# Minibinder variants against an HTH lysR-type domain-containing protein

The target was an HTH lysR-type domain-containing protein from Neisseriaceae.

Target sequence: MDTYLSMKVFCQVVQSGSFTRAAELLGISIPMASKHVAHLEKTIQSQLLYRNNRHLKLTEQGEIYYRECVMALDILRQAENVVSAGTVKPSGILRVSLPLWFSCDIFANLIAEYRQQYPDVELILSLTNRRVDLNTDGEDLALRLSHQLPDNVIAKFLTRIPFYLVASPDYVARYGLPEHHEDLLKHEAILPSYTDLSQLVAQYQQQTVPLPMKGTLRSNNTQMIAALIRSGVGLGYMPAWLADVDLQAGRLIHILPDYQIEGVPLYVVYANRAFMNARTRSFIDFFAEKWKN

Starting minibinder: SIVEEFVEEQLKEFKKRIKEFMKEKGISSKVAKRVAKIGYEAFKEWLEHFARQVKKNPKNLEPNMKIARRVLEVFIFVWKEYLKKFA

In silico complex, binder last:
Amino acid sequence: MDTYLSMKVFCQVVQSGSFTRAAELLGISIPMASKHVAHLEKTIQSQLLYRNNRHLKLTEQGEIYYRECVMALDILRQAENVVSAGTVKPSGILRVSLPLWFSCDIFANLIAEYRQQYPDVELILSLTNRRVDLNTDGEDLALRLSHQLPDNVIAKFLTRIPFYLVASPDYVARYGLPEHHEDLLKHEAILPSYTDLSQLVAQYQQQTVPLPMKGTLRSNNTQMIAALIRSGVGLGYMPAWLADVDLQAGRLIHILPDYQIEGVPLYVVYANRAFMNARTRSFIDFFAEKWKN
Amino acid sequence: SIVEEFVEEQLKEFKKRIKEFMKEKGISSKVAKRVAKIGYEAFKEWLEHFARQVKKNPKNLEPNMKIARRVLEVFIFVWKEYLKKFA
Repeated sequence: MDTYLSMKVFCQVVQSGSFTRAAELLGISIPMASKHVAHLEKTIQSQLLYRNNRHLKLTEQGEIYYRECVMALDILRQAENVVSAGTVKPSGILRVSLPLWFSCDIFANLIAEYRQQYPDVELILSLTNRRVDLNTDGEDLALRLSHQLPDNVIAKFLTRIPFYLVASPDYVARYGLPEHHEDLLKHEAILPSYTDLSQLVAQYQQQTVPLPMKGTLRSNNTQMIAALIRSGVGLGYMPAWLADVDLQAGRLIHILPDYQIEGVPLYVVYANRAFMNARTRSFIDFFAEKWKN
Repeated sequence: SIVEEFVEEQLKEFKKRIKEFMKEKGISSKVAKRVAKIGYEAFKEWLEHFARQVKKNPKNLEPNMKIARRVLEVFIFVWKEYLKKFA
């Protein structure tokens, strides 16, 4: 009895809720589908399914085995794709989830460069600050800015993105320039709703000091946060790559420039699978090279 | 730990059996060796998943070890079928 086929049959029986339906979808007889599941149960010396007249129900062992078989079969399917991609140049649809800060010209220029090198890859970019769930969201990979990732993801560190405290000249003219970290308590910060800045710290004269970010305006949208900072509504915390143009032009002022804030890690997050098809690998390798530290 | 030793044993077994199969069939091309490596990395990824699941629920160690031995046989079977195309 072929264990690979037996795993496929078992997974299909569970997914269909019926031996009859699974047999039809797989092009085998109902007795044969039953024999495949019985073979697996014998091999692991445990019952996988309770059988009754109306419903299939997984045993505790059946739930474990189903999850592991689905993962194994999915990894095998992805490996087959990598084998196929290894004989052709990168092509096809690549779905990438990005943090909202990446909705900017600097990242768009990097995407343009990627497309010149890999013209047969069709990119679908989705922007969100929500926690990644590649299995549910249908994304091939995600980029995430975070000091903490969920325990259940596979991630590769790409780089550390510098962030600056900034304010507009109009804000500073009205409310003063903060000169010491404790001065931040007297100011209005534009705060993200997707992360907690209450623990933000900096190195100053070889000491770790708090940066108390306080405010009454929060947003989940990084473009809105940046617009509010540029408009003088409050001071804020934004990526250096976005701030640099405005800082050079005098549209923003670097707040507390002698305070060294640890940059935010940028990770690529991908499915819990060994395989990267050629298009996924080309994307990761391209951006890893561009952010080489 | 018992889990790390089991994972290493399963990886060694996969590598050994695929290498022996390639030698038996006279498979030595650069592409075939890359295909074999892809299979190894695939099984390694599944084993890393296995280790995480056992860590979350240690009472499942022995049942999951039985499952992992079956999964090894499946990866070996599938990858031998791929490698035959280069014989």

All structures and effects on binding described here were predicted by computation, and none was measured.

## F75M

Swapping F75 in the binder's third helix for methionine made the modelled interaction far weaker. The phenylalanine had rested against A72, I75 and L76, a nonpolar patch on a target helix. The mutant could not be placed reliably, so its contacts were unknown, but a flexible chain may have covered this patch less well than a flat ring. The starting sequence remained the working design.

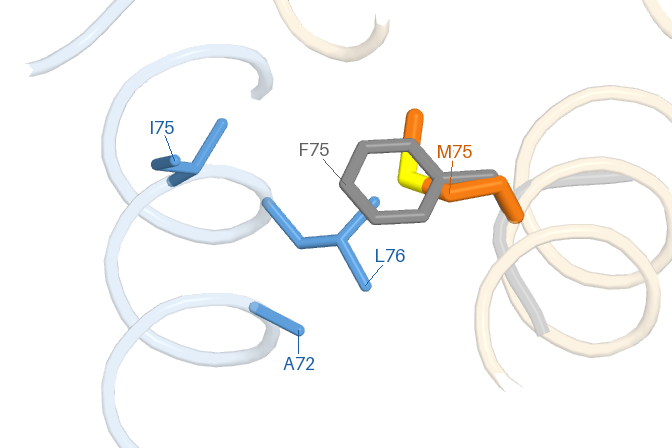
F75M overlaid on the earlier pose beside target A72, I75 and L76, with the old side chain gray, the new one orange and target residues blue. Here and below, any dashes link polar atoms that lie close in one sampled model; a bond that most other predictions lack is treated as absent in the text.

## A42T

With A42T, in the binder's second helix, the modelled interaction became much weaker. Alanine had touched target F275, whereas threonine met target A79. Binder I38 also lost target A79, and binder F75 lost target A72. The larger, branched side chain seemed to disturb a close fit, and A42 was kept.

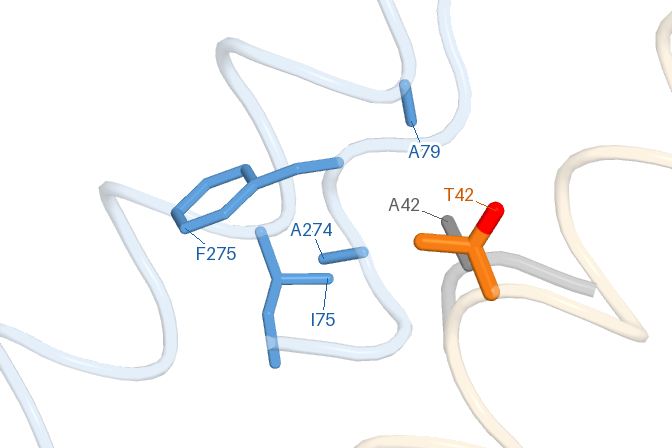
A42T with target I75, A79, A274 and F275.

## F75W

The F75W mutant had a far weaker modelled interaction than the working design and was dropped. No trustworthy pose emerged to show what became of the contacts with target A72, I75 and L76. Tryptophan is aromatic but bulkier than phenylalanine, which suggested that size and shape mattered here as well as having a ring.

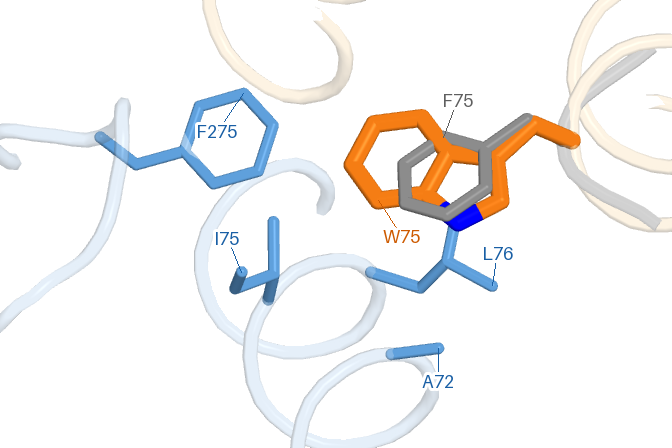
F75W superimposed on the earlier pose, with target A72, I75, L76 and F275.

## A42I

A42I greatly weakened the modelled interaction, so alanine stayed. The mutant's position on the target was too uncertain to tell what replaced the contact with target F275. Isoleucine is branched like threonine but nonpolar, so a lack of room explained the two results more plausibly than polarity did.

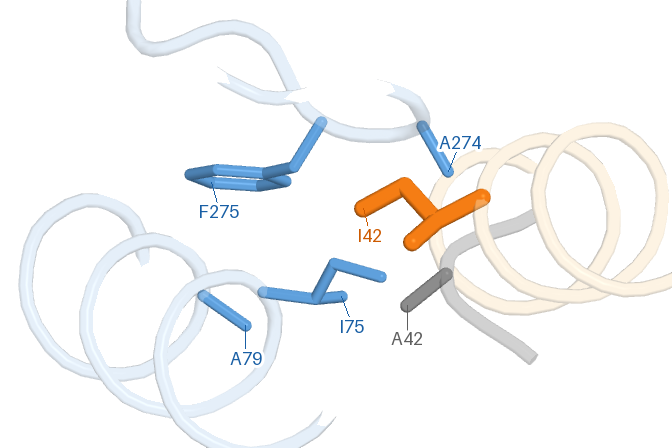
A42I near target I75, A79, A274 and F275.

## R70I

The modelled interaction got stronger with R70I, in the binder's third helix. Arginine had lain against target T43, and isoleucine settled against the neighbouring I44. A compact hydrocarbon side chain probably suited that nonpolar partner better than a long, charged one. Binder W46 lost its packing against target E68, but the net effect was favourable and R70I entered the working design.

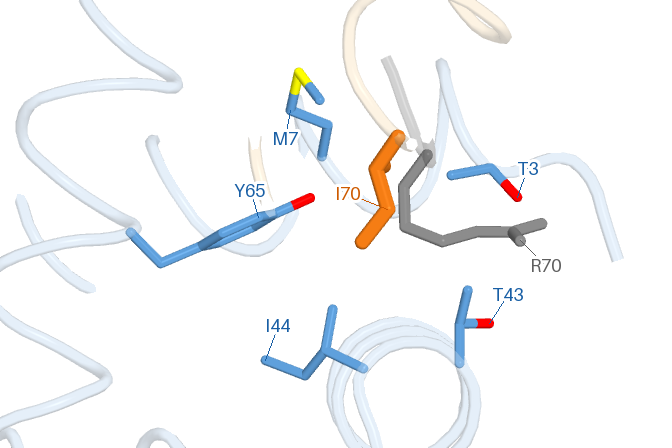
R70I among target T3, M7, T43, I44 and Y65.

## F75V

Made on the R70I background, F75V left the modelled interaction far weaker and was set aside. Valine still reached target L76 but no longer A72 or I75, and binder V78 lost its own contact with L76. The short side chain apparently could not span the patch that phenylalanine had covered.

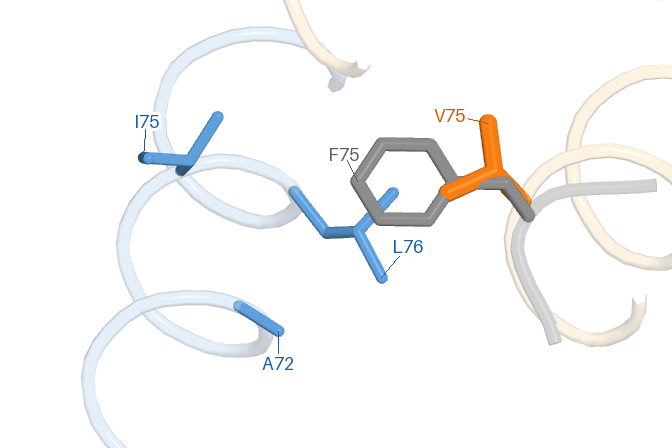
F75V facing target A72, I75 and L76.

## Q53M+F77Y

Together, Q53M+F77Y left the modelled interaction about the same. In the binder's second helix, Q53 had only grazed target R67 and E68, and methionine merely brushed E68. In the third helix, tyrosine kept the contact of F77 with target Y4 but gave up the one with target D2. Neither swap found a new partner, and neither was carried forward.

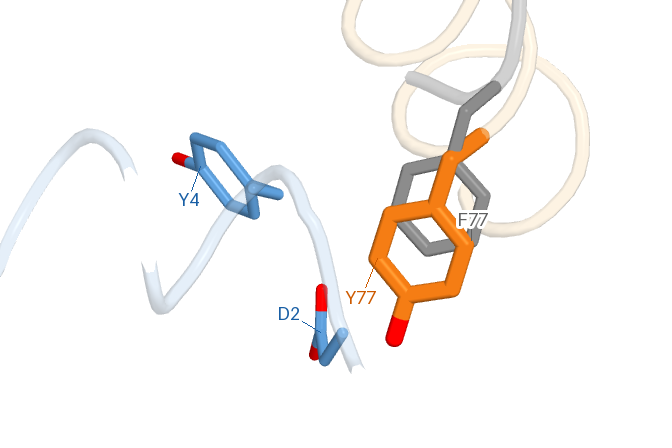
The F77Y swap beside target D2 and Y4.

## H49K+W79M

The modelled interaction was weaker for H49K+W79M. Lysine in the binder's second helix still lay against target M71 but lacked the histidine's hydrogen bond to target E68. In the third helix, W79 had covered target L76 and A79, while methionine made no lasting contact. A new contact between binder F50 and target E68 evidently did not compensate. Either swap could have been responsible, and both were dropped.

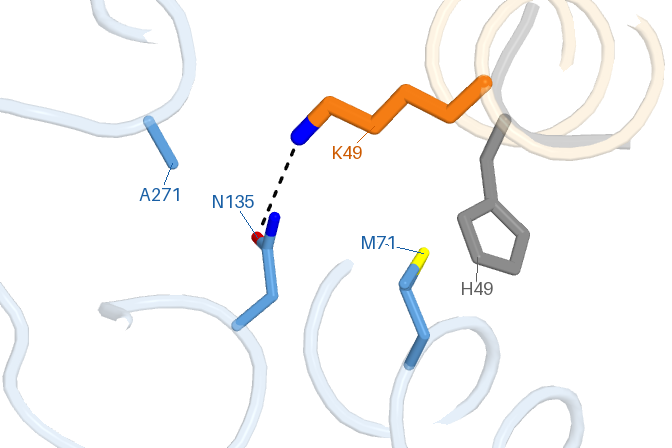
H49K with target M71, N135 and A271, the old binder overlaid on the new pose.

## F75L+K85R

Combining F75L+K85R sharply weakened the modelled interaction, and the working design stayed as it was. Like valine, leucine retained target L76 and lost A72 and I75. Binder F77 also came away from target Y4. Position 85, near the binder's C terminus, had no stable contact as lysine or arginine. F75L was therefore the likelier cause, although this mutant did not isolate it.

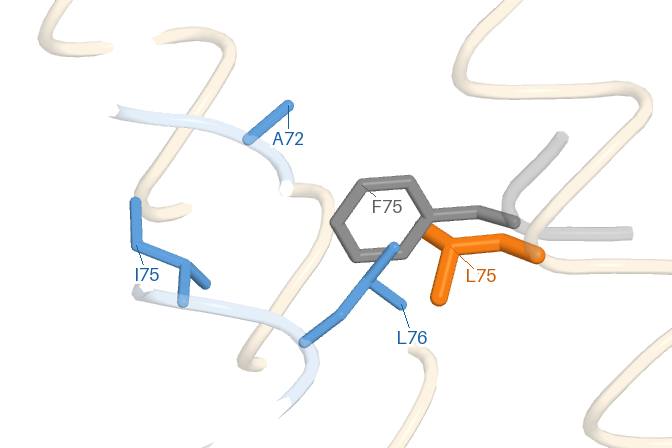
F75L against target A72, I75 and L76.

## R34E

R34E made little difference to the modelled interaction and was not kept. This arginine in the binder's second helix had only skimmed target G86, and glutamate had no consistent partner. Tolerance of a charge reversal fitted a position at the rim of the interface.

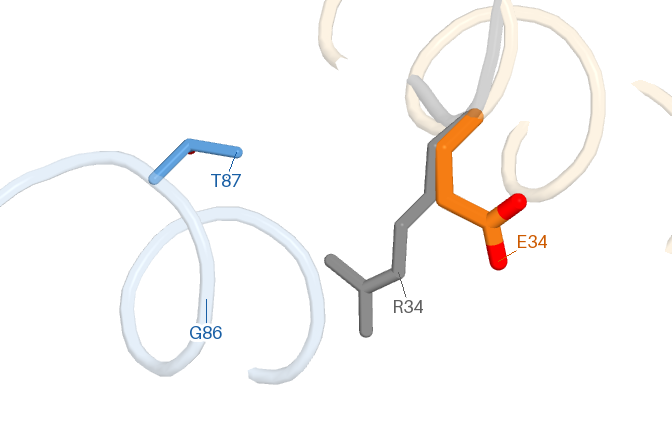
R34E near target G86 and T87.

## N64R+W79A

The pair N64R+W79A, both in the binder's third helix, strengthened the modelled interaction. Asparagine had scarcely reached target I64 and E68, whereas the longer, positively charged arginine lay against I64 and formed a salt bridge with E68. Alanine gave up the tryptophan's contacts with target L76 and A79, and binder W46 regained its packing against target E68.

The arginine's contacts offered one explanation, but removing a bulky ring might also have let the helices settle better. Neither swap was tested alone, and both joined R70I in the working design.

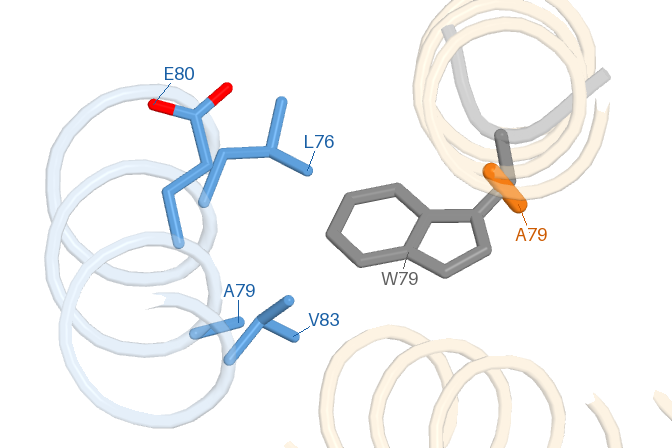
The W79A swap with target L76, A79, E80 and V83.

## M65L

After M65L, the modelled interaction was essentially unchanged. Neither side chain at this third-helix position engaged the target steadily. Nearby, binder K66 gained a hydrogen bond to target Q45, binder R64 lost its salt bridge to target E68, and binder I67 lost target I64. These shifts may have cancelled out, or the salt bridge may have contributed little. M65 was retained.

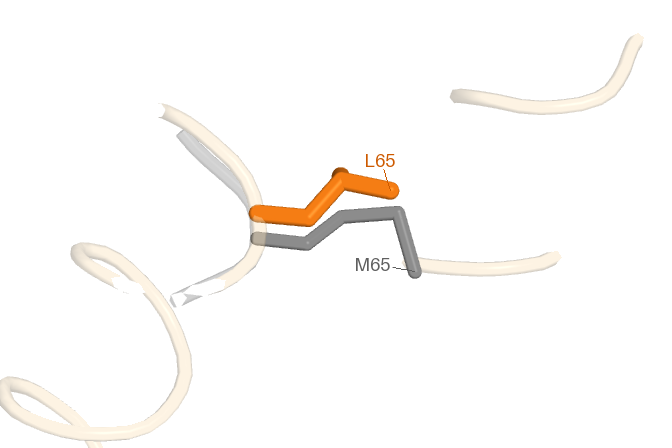
M65L, with no target residue close enough to be drawn.

## R34N

The modelled interaction held about level with R34N. The faint contact with target G86 disappeared, as did the packing of binder I67 against target I64. Since neutral and acidic replacements both behaved like arginine, charge at binder position 34 appeared unimportant. The working design kept R34.

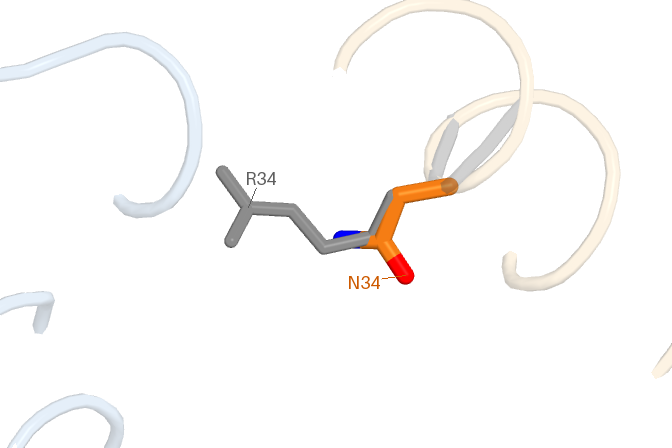
R34N, with the old binder laid over the new pose and no target residue near enough to show.

## W46Y+H49F

W46Y+H49F, in the binder's second helix, gave much the same modelled interaction as the working design. Tryptophan had hydrogen-bonded to the backbone of target E68 and packed against E68, M71, A72 and I75. Tyrosine also hydrogen-bonded to E68 but packed only against A72. Phenylalanine preserved the histidine's packing against target E68 and M71, without its hydrogen bond. The contacts did not explain why these losses were tolerated, and the pair was not adopted.

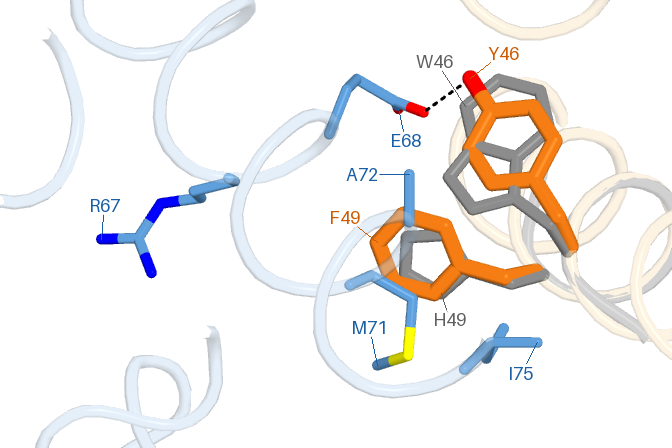
W46Y+H49F with target R67, E68, M71, A72 and I75, the old binder superimposed on the new pose.

## E45L

No appreciable change in the modelled interaction followed E45L. Glutamate and leucine at this second-helix position both leaned on target I75. The glutamate's methylene groups may already have supplied the nonpolar contact available there, and E45 stayed.

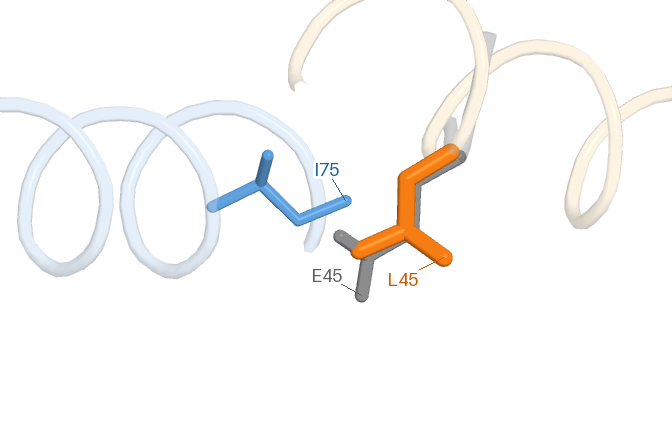
E45L next to target I75.

## P63F

P63F, at the start of the binder's third helix, produced a stronger modelled interaction and was kept. Proline had touched only target Q61. Phenylalanine held that contact and extended to target I44 and I64, both in helices, and to S46 in a loop. Its ring probably buried nonpolar surface that proline was too small to reach.

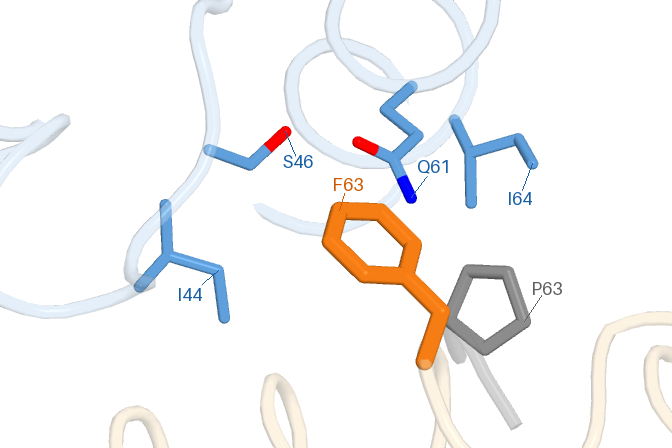
P63F among target I44, S46, Q61 and I64.

## P63F+N64R+R70I+W79A

The best design of the series carried P63F+N64R+R70I+W79A. Its modelled interaction was far stronger than that of the starting sequence, and its interface was predicted with confidence.

Final minibinder: SIVEEFVEEQLKEFKKRIKEFMKEKGISSKVAKRVAKIGYEAFKEWLEHFARQVKKNPKNLEFRMKIARIVLEVFIFVAKEYLKKFA

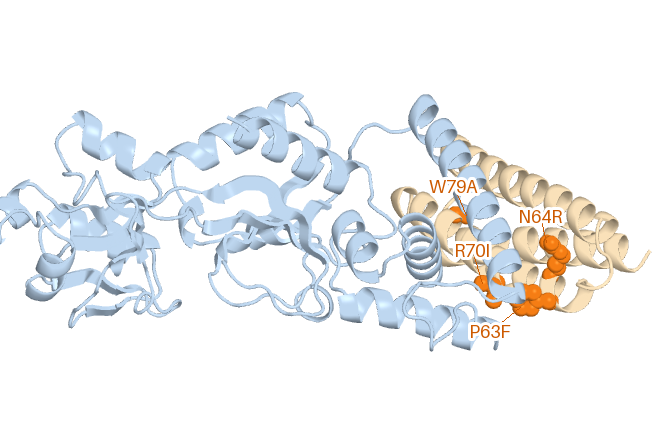
The whole final complex, with the target pale blue, the binder pale orange and the side chains of P63F+N64R+R70I+W79A as orange spheres.

## What the predictions favoured

The predictions favoured a largely nonpolar face on the binder's second and third helices. Phenylalanine suited binder position 75, against target A72, I75 and L76, and alanine suited position 42. Around target I44, the preference was for an aromatic ring at binder position 63 and a compact hydrophobic side chain at 70. Binder V35, I38, I67, V71, V74, V78 and Y82 supplied further packing but were never varied, while position 77 accepted either phenylalanine or tyrosine against target Y4.

Polar contacts centred on target E68, which took hydrogen bonds from binder W46 and H49 and a salt bridge from binder R64. The aromatic pair Y46 and F49 served about equally well. Arginine at 64 and alanine at 79 were supported only as a pair. Little was gained by changing binder positions 34, 45, 53 or 65.

The predictions argued against larger, branched residues at binder position 42, against H49K+W79M in combination, and against replacing F75, since every mutant lacking that phenylalanine had a far weaker modelled interaction even though the substitutes were hydrophobic.